# Nanobody mutants against a MaoC-like domain protein

D48 is the residue that stands out at this site: an acid on a target helix, close to the greasy side chains of F51, F66 and F68. The target is a MaoC-like domain-containing protein from *Vibrio ishigakensis*, and the binder is a nanobody. In the starting model, the binder's R101 formed a salt bridge with D48 and its Y110 hydrogen-bonded to the same acid. Nearby, the binder's F52 packed against target F2, F24 and I28.

Every structure and every binding effect described here is a computational prediction, not a measurement. Residues are numbered sequentially along each chain, not by an antibody scheme. Each mutant was built on the best design so far and replaced it only if computed to be favorable.

Target sequence: MFLTPYFVQENNQFHFTRAQASNFAKGIAGDFNPIHDEDNSRFCVPGDLLFAVMLQQEGISRSMEFTFSGMVTEGTELHINHESEENKAVVDENDKVYLACTVRAKTVRMPSLSKK

Starting binder sequence: EVQLVESGGGLVQPGGSLRLSCAASGRTLSTFIAGWYRQAPGKGRELVAGIFIGGGNTGYADSVKGRFTISRDNAKNTLYLQMNSLRPEDTAVYYCAFVLRRNGGNTMIYYAYWGQGTLVTVSS

Folding the sequences together gives this model.
Amino acid sequence: MFLTPYFVQENNQFHFTRAQASNFAKGIAGDFNPIHDEDNSRFCVPGDLLFAVMLQQEGISRSMEFTFSGMVTEGTELHINHESEENKAVVDENDKVYLACTVRAKTVRMPSLSKK
Amino acid sequence: EVQLVESGGGLVQPGGSLRLSCAASGRTLSTFIAGWYRQAPGKGRELVAGIFIGGGNTGYADSVKGRFTISRDNAKNTLYLQMNSLRPEDTAVYYCAFVLRRNGGNTMIYYAYWGQGTLVTVSS
Repeated sequence: MFLTPYFVQENNQFHFTRAQASNFAKGIAGDFNPIHDEDNSRFCVPGDLLFAVMLQQEGISRSMEFTFSGMVTEGTELHINHESEENKAVVDENDKVYLACTVRAKTVRMPSLSKK
Repeated sequence: EVQLVESGGGLVQPGGSLRLSCAASGRTLSTFIAGWYRQAPGKGRELVAGIFIGGGNTGYADSVKGRFTISRDNAKNTLYLQMNSLRPEDTAVYYCAFVLRRNGGNTMIYYAYWGQGTLVTVSS
């Protein structure tokens, strides 16, 4: 889809390079915070990119609340952990949570399109 | 707070063209992504085309690449879908969606607003 140039996916895991995340922040999200610059010693992946990957993988709902609990750096291997149909999380290989997603106020017109 | 009205659907023969419009009103200032979805009878709603508002980057479902074009007119606050070389399998109700984002400190909230839909029927 249109996120392919902004992350690396293999099997059910994904990660980001500094270039991918920086290009997304500046070119797509309009986020010019220096912590998303490739050469910043405190580099992190923009939250909008994590949302966009979650949206592509899990689909769109009427309301989705995202709580960020860790800073994703380049190369961190992540996957989506489904605690329930309404609660999902982006975690690393040690189950550290970086992003928690709560789906609220769903309607019948908004099931996930990522079902394959 | 955001209202979306689709128009431009109708009956068209295979190979024909239609242009869908999505007029947005209300507070669309924080829109992050806008797009077109469709739902055929007995099927789930699928993404057809999307556009990132800040960067203008677009994307398409494989089934419509090369035939459909998404665009926007910021002055009119209107999203378009140009559909060419239409096929019977494109028959569906087409919905536009605007996804807004709001910063809540350590929380980011994304809201999806949908139109009522416009029917496209492709049939001999």

## 1. N57V + A112D

This mutant was computed to be unfavorable. In the best design so far, N57 in CDR2 packed on target I28, while A112 in CDR3 lightly touched I60 and R62. The mutant's placement was too uncertain to read new contacts. One possible reason is that D112 put a charge beside the hydrophobic I60, though the two substitutions were not separated.

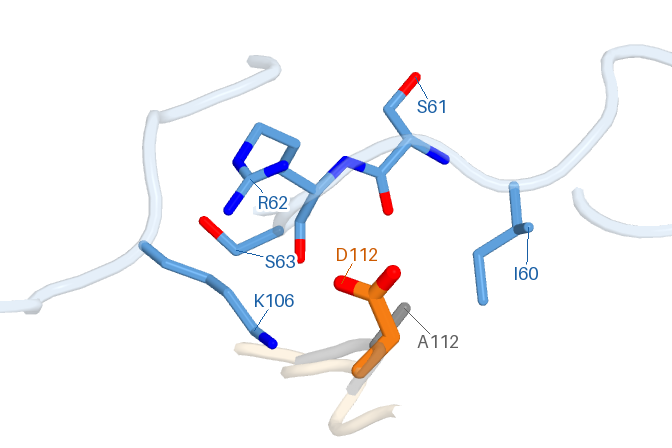
Close-up of A112D near target I60, S61, R62 and S63, with the old side chain gray, the new one orange and the target blue. Only one of the repeated predictions is pictured each time, with dashes for its possible hydrogen bonds; some don't hold up in repeat predictions, and the text doesn't count them.

## 2. I109M + Y111W

The pair was predicted to be neutral, so the best design so far stayed in place. Both positions are in CDR3. M109 kept a light touch on target E65 but lost the one on M64. At 111, the aromatic side chain left S63 and packed on target M110 instead. Tryptophan, like tyrosine, is large and aromatic, which may be why the swap cost little.

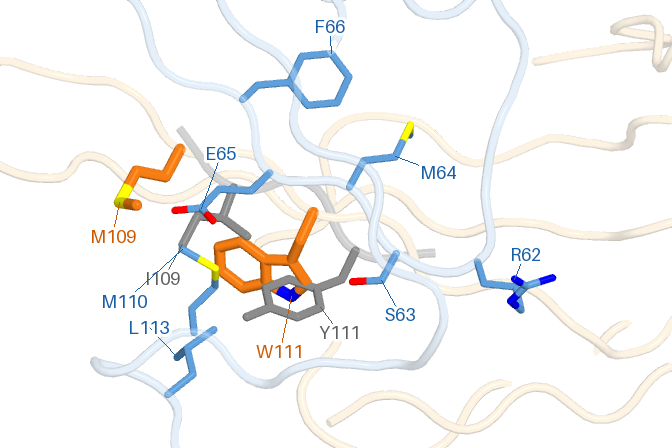
Close-up of Y111W and I109M near target S63, E65 and M110.

## 3. G55R + G59F + G104Y

Together, these substitutions were computed to be favorable, and the mutant was carried forward. In CDR2, R55 packed on target G27, I28 and G30 while keeping the backbone hydrogen bond to I28 that G55 had made. F59 packed on F2, which G59 had only grazed. Y104, in CDR3, made no steady contact. Elsewhere, the binder's I33 gained L55 and Y110 gained F68, while F32 lost A29. The likely benefit is that two glycines gave way to side chains large enough to cover the target, but the three changes cannot be ranked.

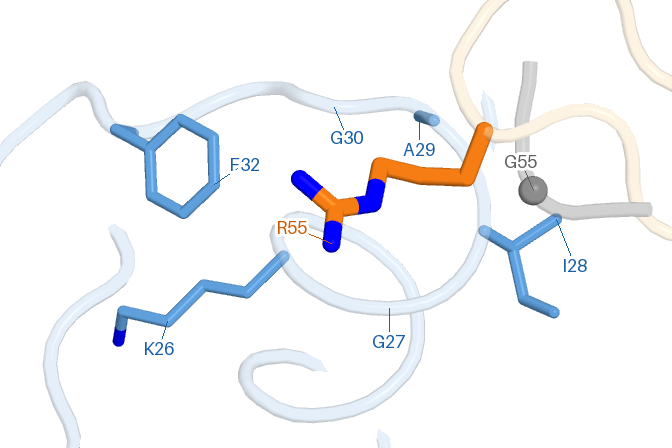
Close-up of G55R near target G27, I28 and G30.

## 4. F32P + F52E

This mutant was predicted to be strongly deleterious. F32 in CDR1 had packed on target D48 and F51, and F52 in CDR2 on F2, F24 and I28. No dependable placement emerged for the mutant, so its contacts are unknown. Glutamate's negative charge would be poorly suited to the hydrophobic patch under position 52, a plausible part of the loss.

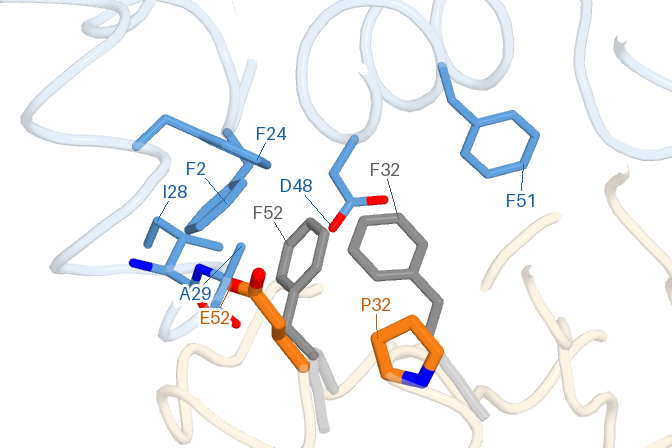
Close-up of F52E and F32P, laid onto the earlier design's pose, near target F2, F24, I28 and F51.

## 5. F52Y + G54R + R55Y + Y110R

The four substitutions were computed to be unfavorable together. R110 formed a salt bridge with target D48, and Y52 hydrogen-bonded to D48 and packed on A29. However, Y52 gave up F2, F24 and I28, and Y55 lost all the contacts R55 had made. R54 found no steady partner. The binder also shifted: its R45 reached E58, G59 and I60, while F32 left D48 and F51. The new polar contacts probably did not repay the lost hydrophobic packing.

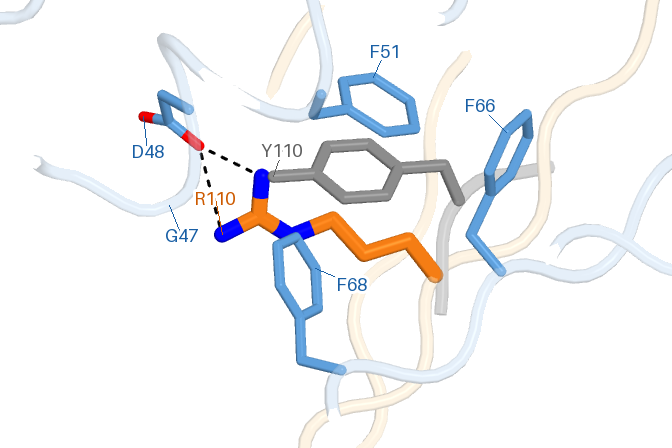
Close-up of Y110R near target D48, F51, F66 and F68.

## 6. I33D + F52P + I109R

This mutant was predicted to be strongly deleterious. R109 did gain a salt bridge with target E65, where I109 had packed. Yet D33 lost I33's contact with L55, and P52 lost F2, F24 and I28. The binder shifted, bringing R45 onto I60, Y113 onto S63 and W114 onto L55, while F32 and Y37 lost their packing. Proline is smaller than phenylalanine and not aromatic, so it probably could not fill the place of F52.

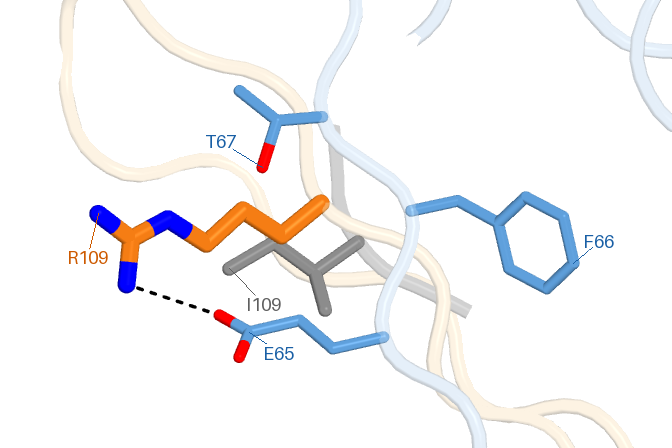
Close-up of I109R near target E65, F66 and T67.

## 7. F52Y + F59V + Y110F + Y111F

The combination was computed to be strongly unfavorable. Before it, F52 packed on target F2, F24 and I28, and F59 also covered F2. Y110 hydrogen-bonded to D48 and packed on F51, F66 and F68, while Y111 hydrogen-bonded to E65. The mutant's position could not be modelled reliably. Valine is smaller than phenylalanine and may have covered F2 poorly, but with four changes the cause stays open.

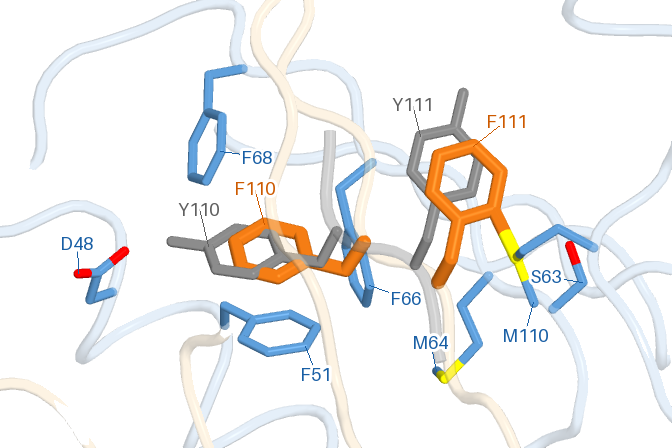
Close-up of Y110F and Y111F near target D48, F51, S63 and F66.

## 8. F52A + Y110L

Predicted to be deleterious, this mutant left the best design so far unchanged. A52 made no steady contact where F52 had held F2, F24 and I28. L110 kept target F51 and F66, added L55 and formed a backbone hydrogen bond with M64, but lost the bond to D48. The binder shifted, and N57 and N106 picked up hydrogen bonds to G27 and F68. Alanine was probably too small to replace the ring at 52.

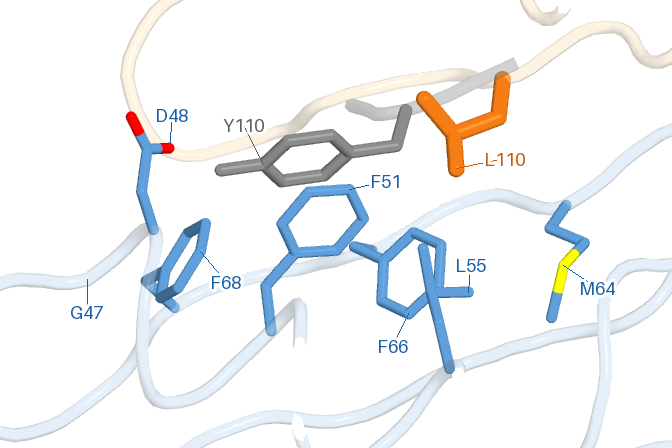
Close-up of Y110L near target D48, F51, L55 and M64.

## 9. T58G + I109Q

This pair was computed to be unfavorable. G58 in CDR2 lost a light touch on target F2. In CDR3, Q109 exchanged I109's packing on E65 for a glancing contact with F66. Damage also appeared at unchanged binder residues: F52 lost F2 although it gained A29, N57 lost I28, and I33 lost L55. The contacts do not show which substitution was responsible.

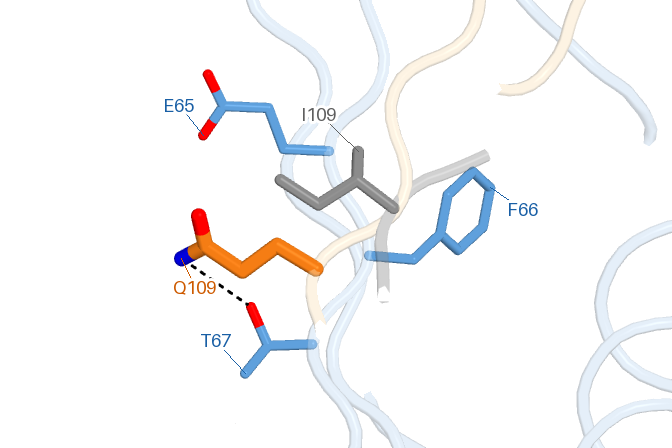
Close-up of I109Q near target E65, F66 and T67.

## 10. V99I + N106G

The two CDR3 substitutions were predicted to be beneficial and were carried forward. I99 kept V99's packing on target F51 and added I60. Neither N106 nor G106 made a steady contact. I33 lost L55 and T107 lost T67, so the gain was not universal. Isoleucine's extra size may have helped it span F51 and I60, although G106 was not tested apart from it.

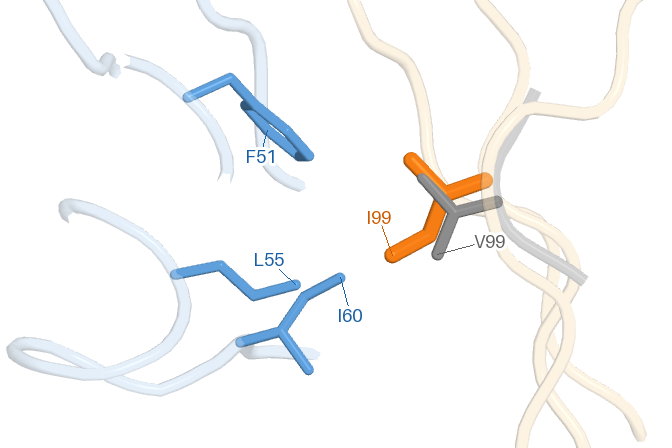
Close-up of V99I near target F51, L55 and I60.

## 11. R55F + N57W

This mutant was computed to be unfavorable. F55 packed on target G27, G30 and F32 but lost R55's contacts with I28, including the backbone hydrogen bond. W57 kept I28 and added F2. The binder shifted: Y110 lost hydrogen bonds to D48 and F66, and Y37 lost I60, while F32 gained A29 and L47 gained F2. Two bulky aromatics so close together may have forced the move.

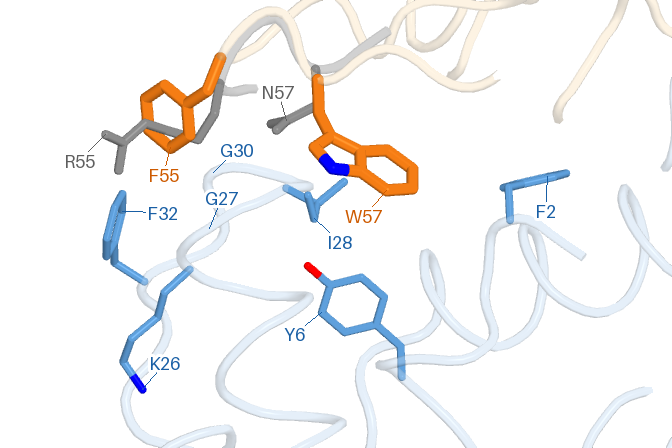
Close-up of R55F and N57W near target F2, G27, I28 and F32.

## 12. I99T + T107G + Y111S

All in CDR3, these substitutions were predicted to be deleterious together. T99 kept target F51 but lost I60. G107 lost a light touch on T67, while S111 brushed M64, as Y111 had, and also E65. Threonine is smaller and more polar than isoleucine, which could explain the weaker hold at 99.

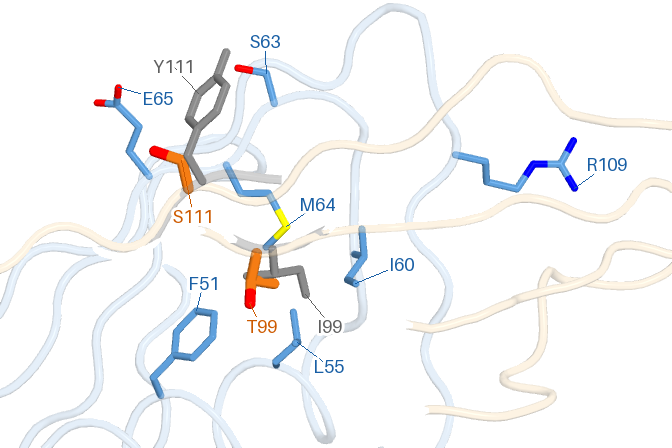
Close-up of I99T and Y111S near target F51, I60, M64 and E65.

## 13. G54A + M108I

This pair was computed to be favorable and was carried forward. In CDR2, A54 packed on target A29, where G54 had made only light contact with I28 and A29. I108 in CDR3 kept the same faint touches on F66, T67 and F68 as M108. R55 lost its backbone hydrogen bond with I28. Alanine's small added methyl may suit the space beside A29, but the pair was not split.

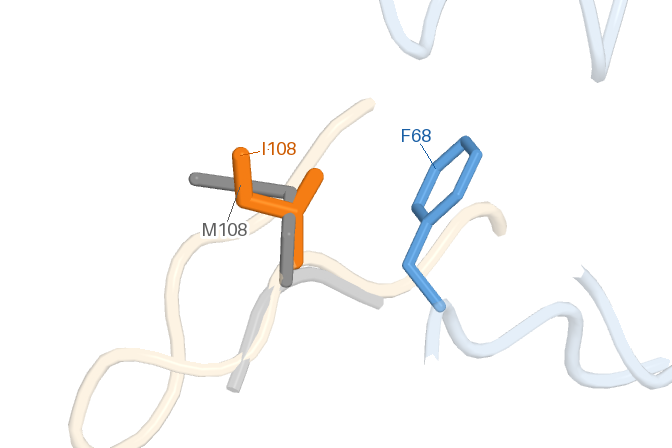
Close-up of M108I near target F68.

## 14. F52I + F59I

The double mutant was predicted to be strongly deleterious. I52 still packed on target F2 and I28 but lost F24, and I59 still packed on F2. The binder shifted, and I99 lost F51 and L55. Isoleucine is hydrophobic but smaller than phenylalanine and has no ring, so hydrophobicity alone was probably not enough here.

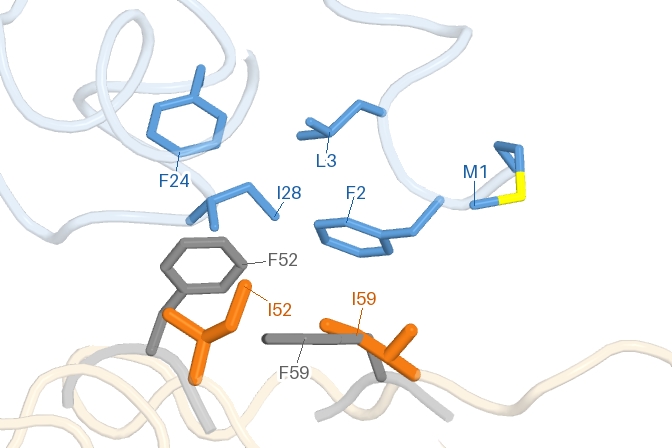
Close-up of F52I and F59I near target F2, F24 and I28.

## 15. Y110L + A112M

This mutant was computed to be neutral. L110 lost Y110's hydrogen bonds to target D48 and its packing on F51 and F68, but kept F66, gained L55 and bonded to M64 through its backbone. M112 kept I60 and added R62. After a shift, R101 and I108 reached F51, while I99 and W114 lost contacts. The larger side chain at 112 may have offset the losses at 110.

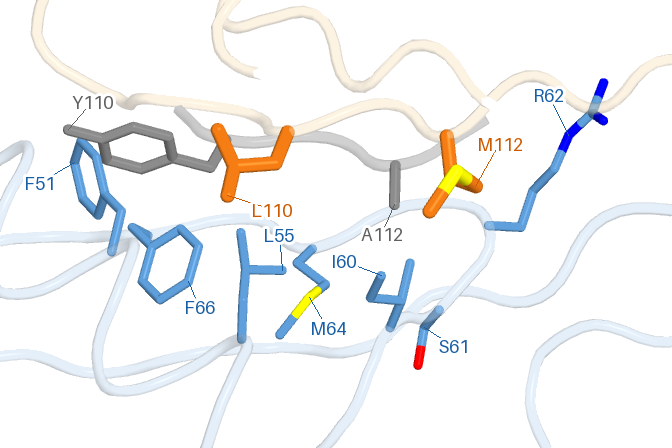
Close-up of Y110L and A112M near target L55, I60, R62 and F66.

## 16. N57H + Y111Q

These substitutions were predicted to be neutral together. H57 still packed on target I28. Q111 lost the packing on R104 that Y111 had made and only grazed M64. The binder shifted, yet little changed overall, and the contacts do not explain why losing R104 cost nothing visible.

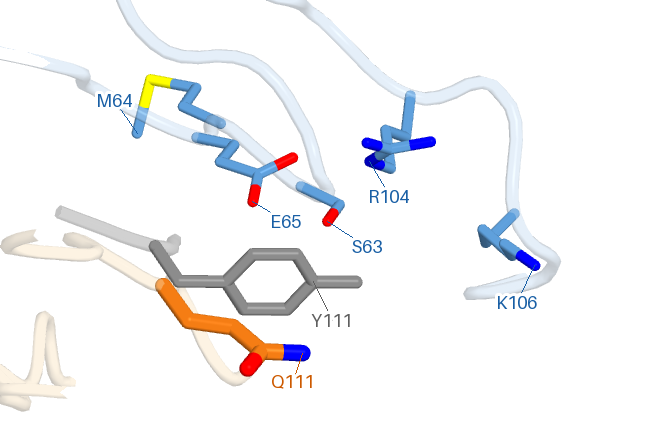
Close-up of Y111Q near target M64, E65 and R104.

## 17. N57V + Y111P

This mutant, too, was computed to be neutral. V57 kept target I28 and added F2, while P111 lost R104 and only skimmed M64. The binder shifted and A112 lost I60. V57 had also appeared in the unfavorable N57V + A112D mutant. Its tolerance here suggests that D112 was the more likely problem there, although the backgrounds differed.

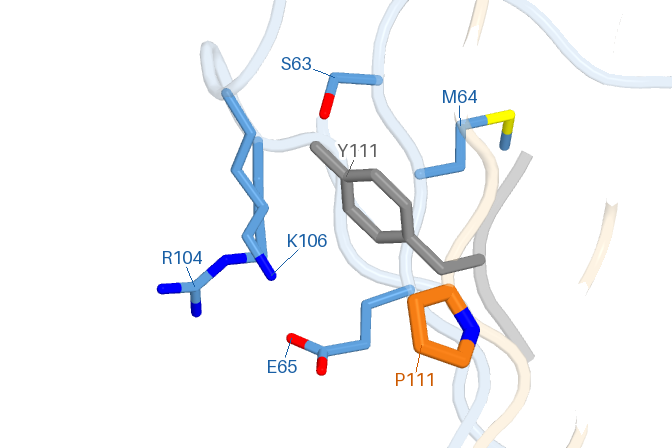
Close-up of Y111P near target M64, E65 and R104.

## 18. G105P + T107S + Y111L + A112L

The four CDR3 substitutions were predicted to be beneficial together, and the mutant became the new best. L112 kept A112's packing on target I60, extended it to S61 and R62, and made a hydrogen bond to S63 through its backbone. L111 kept R104. S107 made only light contacts and P105 none, while G106 gained a backbone hydrogen bond with F68. I99 lost L55 and W114 lost I60. Leucine's greater size probably improved coverage at 112, but the credit remains shared.

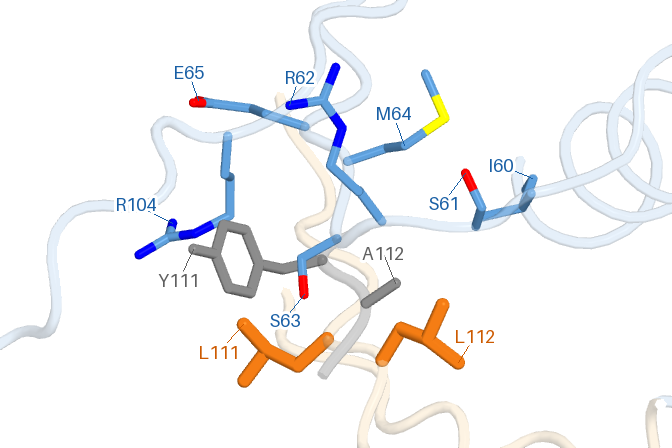
Close-up of A112L and Y111L near target I60, R62, S63 and R104.

## The overall best design

The G105P + T107S + Y111L + A112L mutant was the overall best, and was computed to be far more favorable than the starting design. It also retained the substitutions carried forward earlier: G55R, G59F, G104Y, V99I, N106G, G54A and M108I.

Final binder sequence: EVQLVESGGGLVQPGGSLRLSCAASGRTLSTFIAGWYRQAPGKGRELVAGIFIARGNTFYADSVKGRFTISRDNAKNTLYLQMNSLRPEDTAVYYCAFILRRNYPGSIIYLLYWGQGTLVTVSS

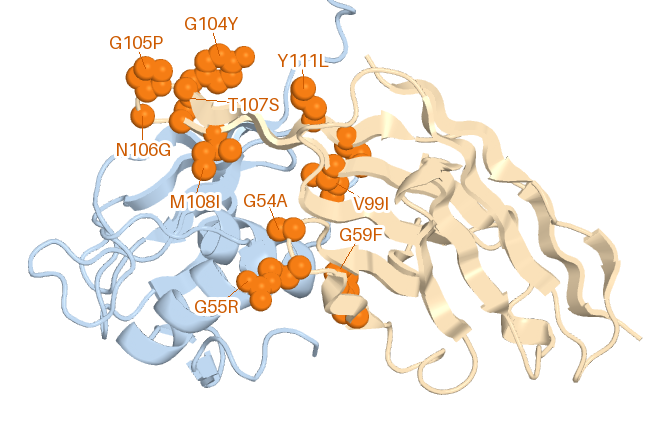
The whole final complex, with the target pale blue, the binder pale orange and the side chains that differ from the start shown as orange spheres.

## What this target wants from a binder

The predictions favor a large aromatic in CDR2 over the target's F2, F24 and I28. F52 filled that role, and every mutant that replaced it was unfavorable, whether with a charged, polar, small or aliphatic residue, though always alongside other changes. F59 adds cover on F2; valine and isoleucine there appeared only in strongly unfavorable mutants that also changed F52. R55 suits the stretch around G27 and I28 better than the tyrosine or phenylalanine tried, again in combinations.

In CDR3, R101 pairs its positive charge with D48 and was never varied. Y110 offers D48 a hydrogen bond and packs on F51 and F66. It is a sensible default, not a proven requirement, since leucine was neutral alongside A112M. Position 99 favors an aliphatic side chain against F51, with isoleucine the best supported. Position 112 favors a larger hydrophobic residue near I60, and an acid there is best avoided. Positions 57 and 111 look more forgiving, though W57 and S111 each appeared in an unfavorable mutant.

The broader lesson is that a new salt bridge did not rescue mutants that gave up the F52 packing. The predictions favor keeping that hydrophobic anchor and the pairing with D48, then filling small gaps around them.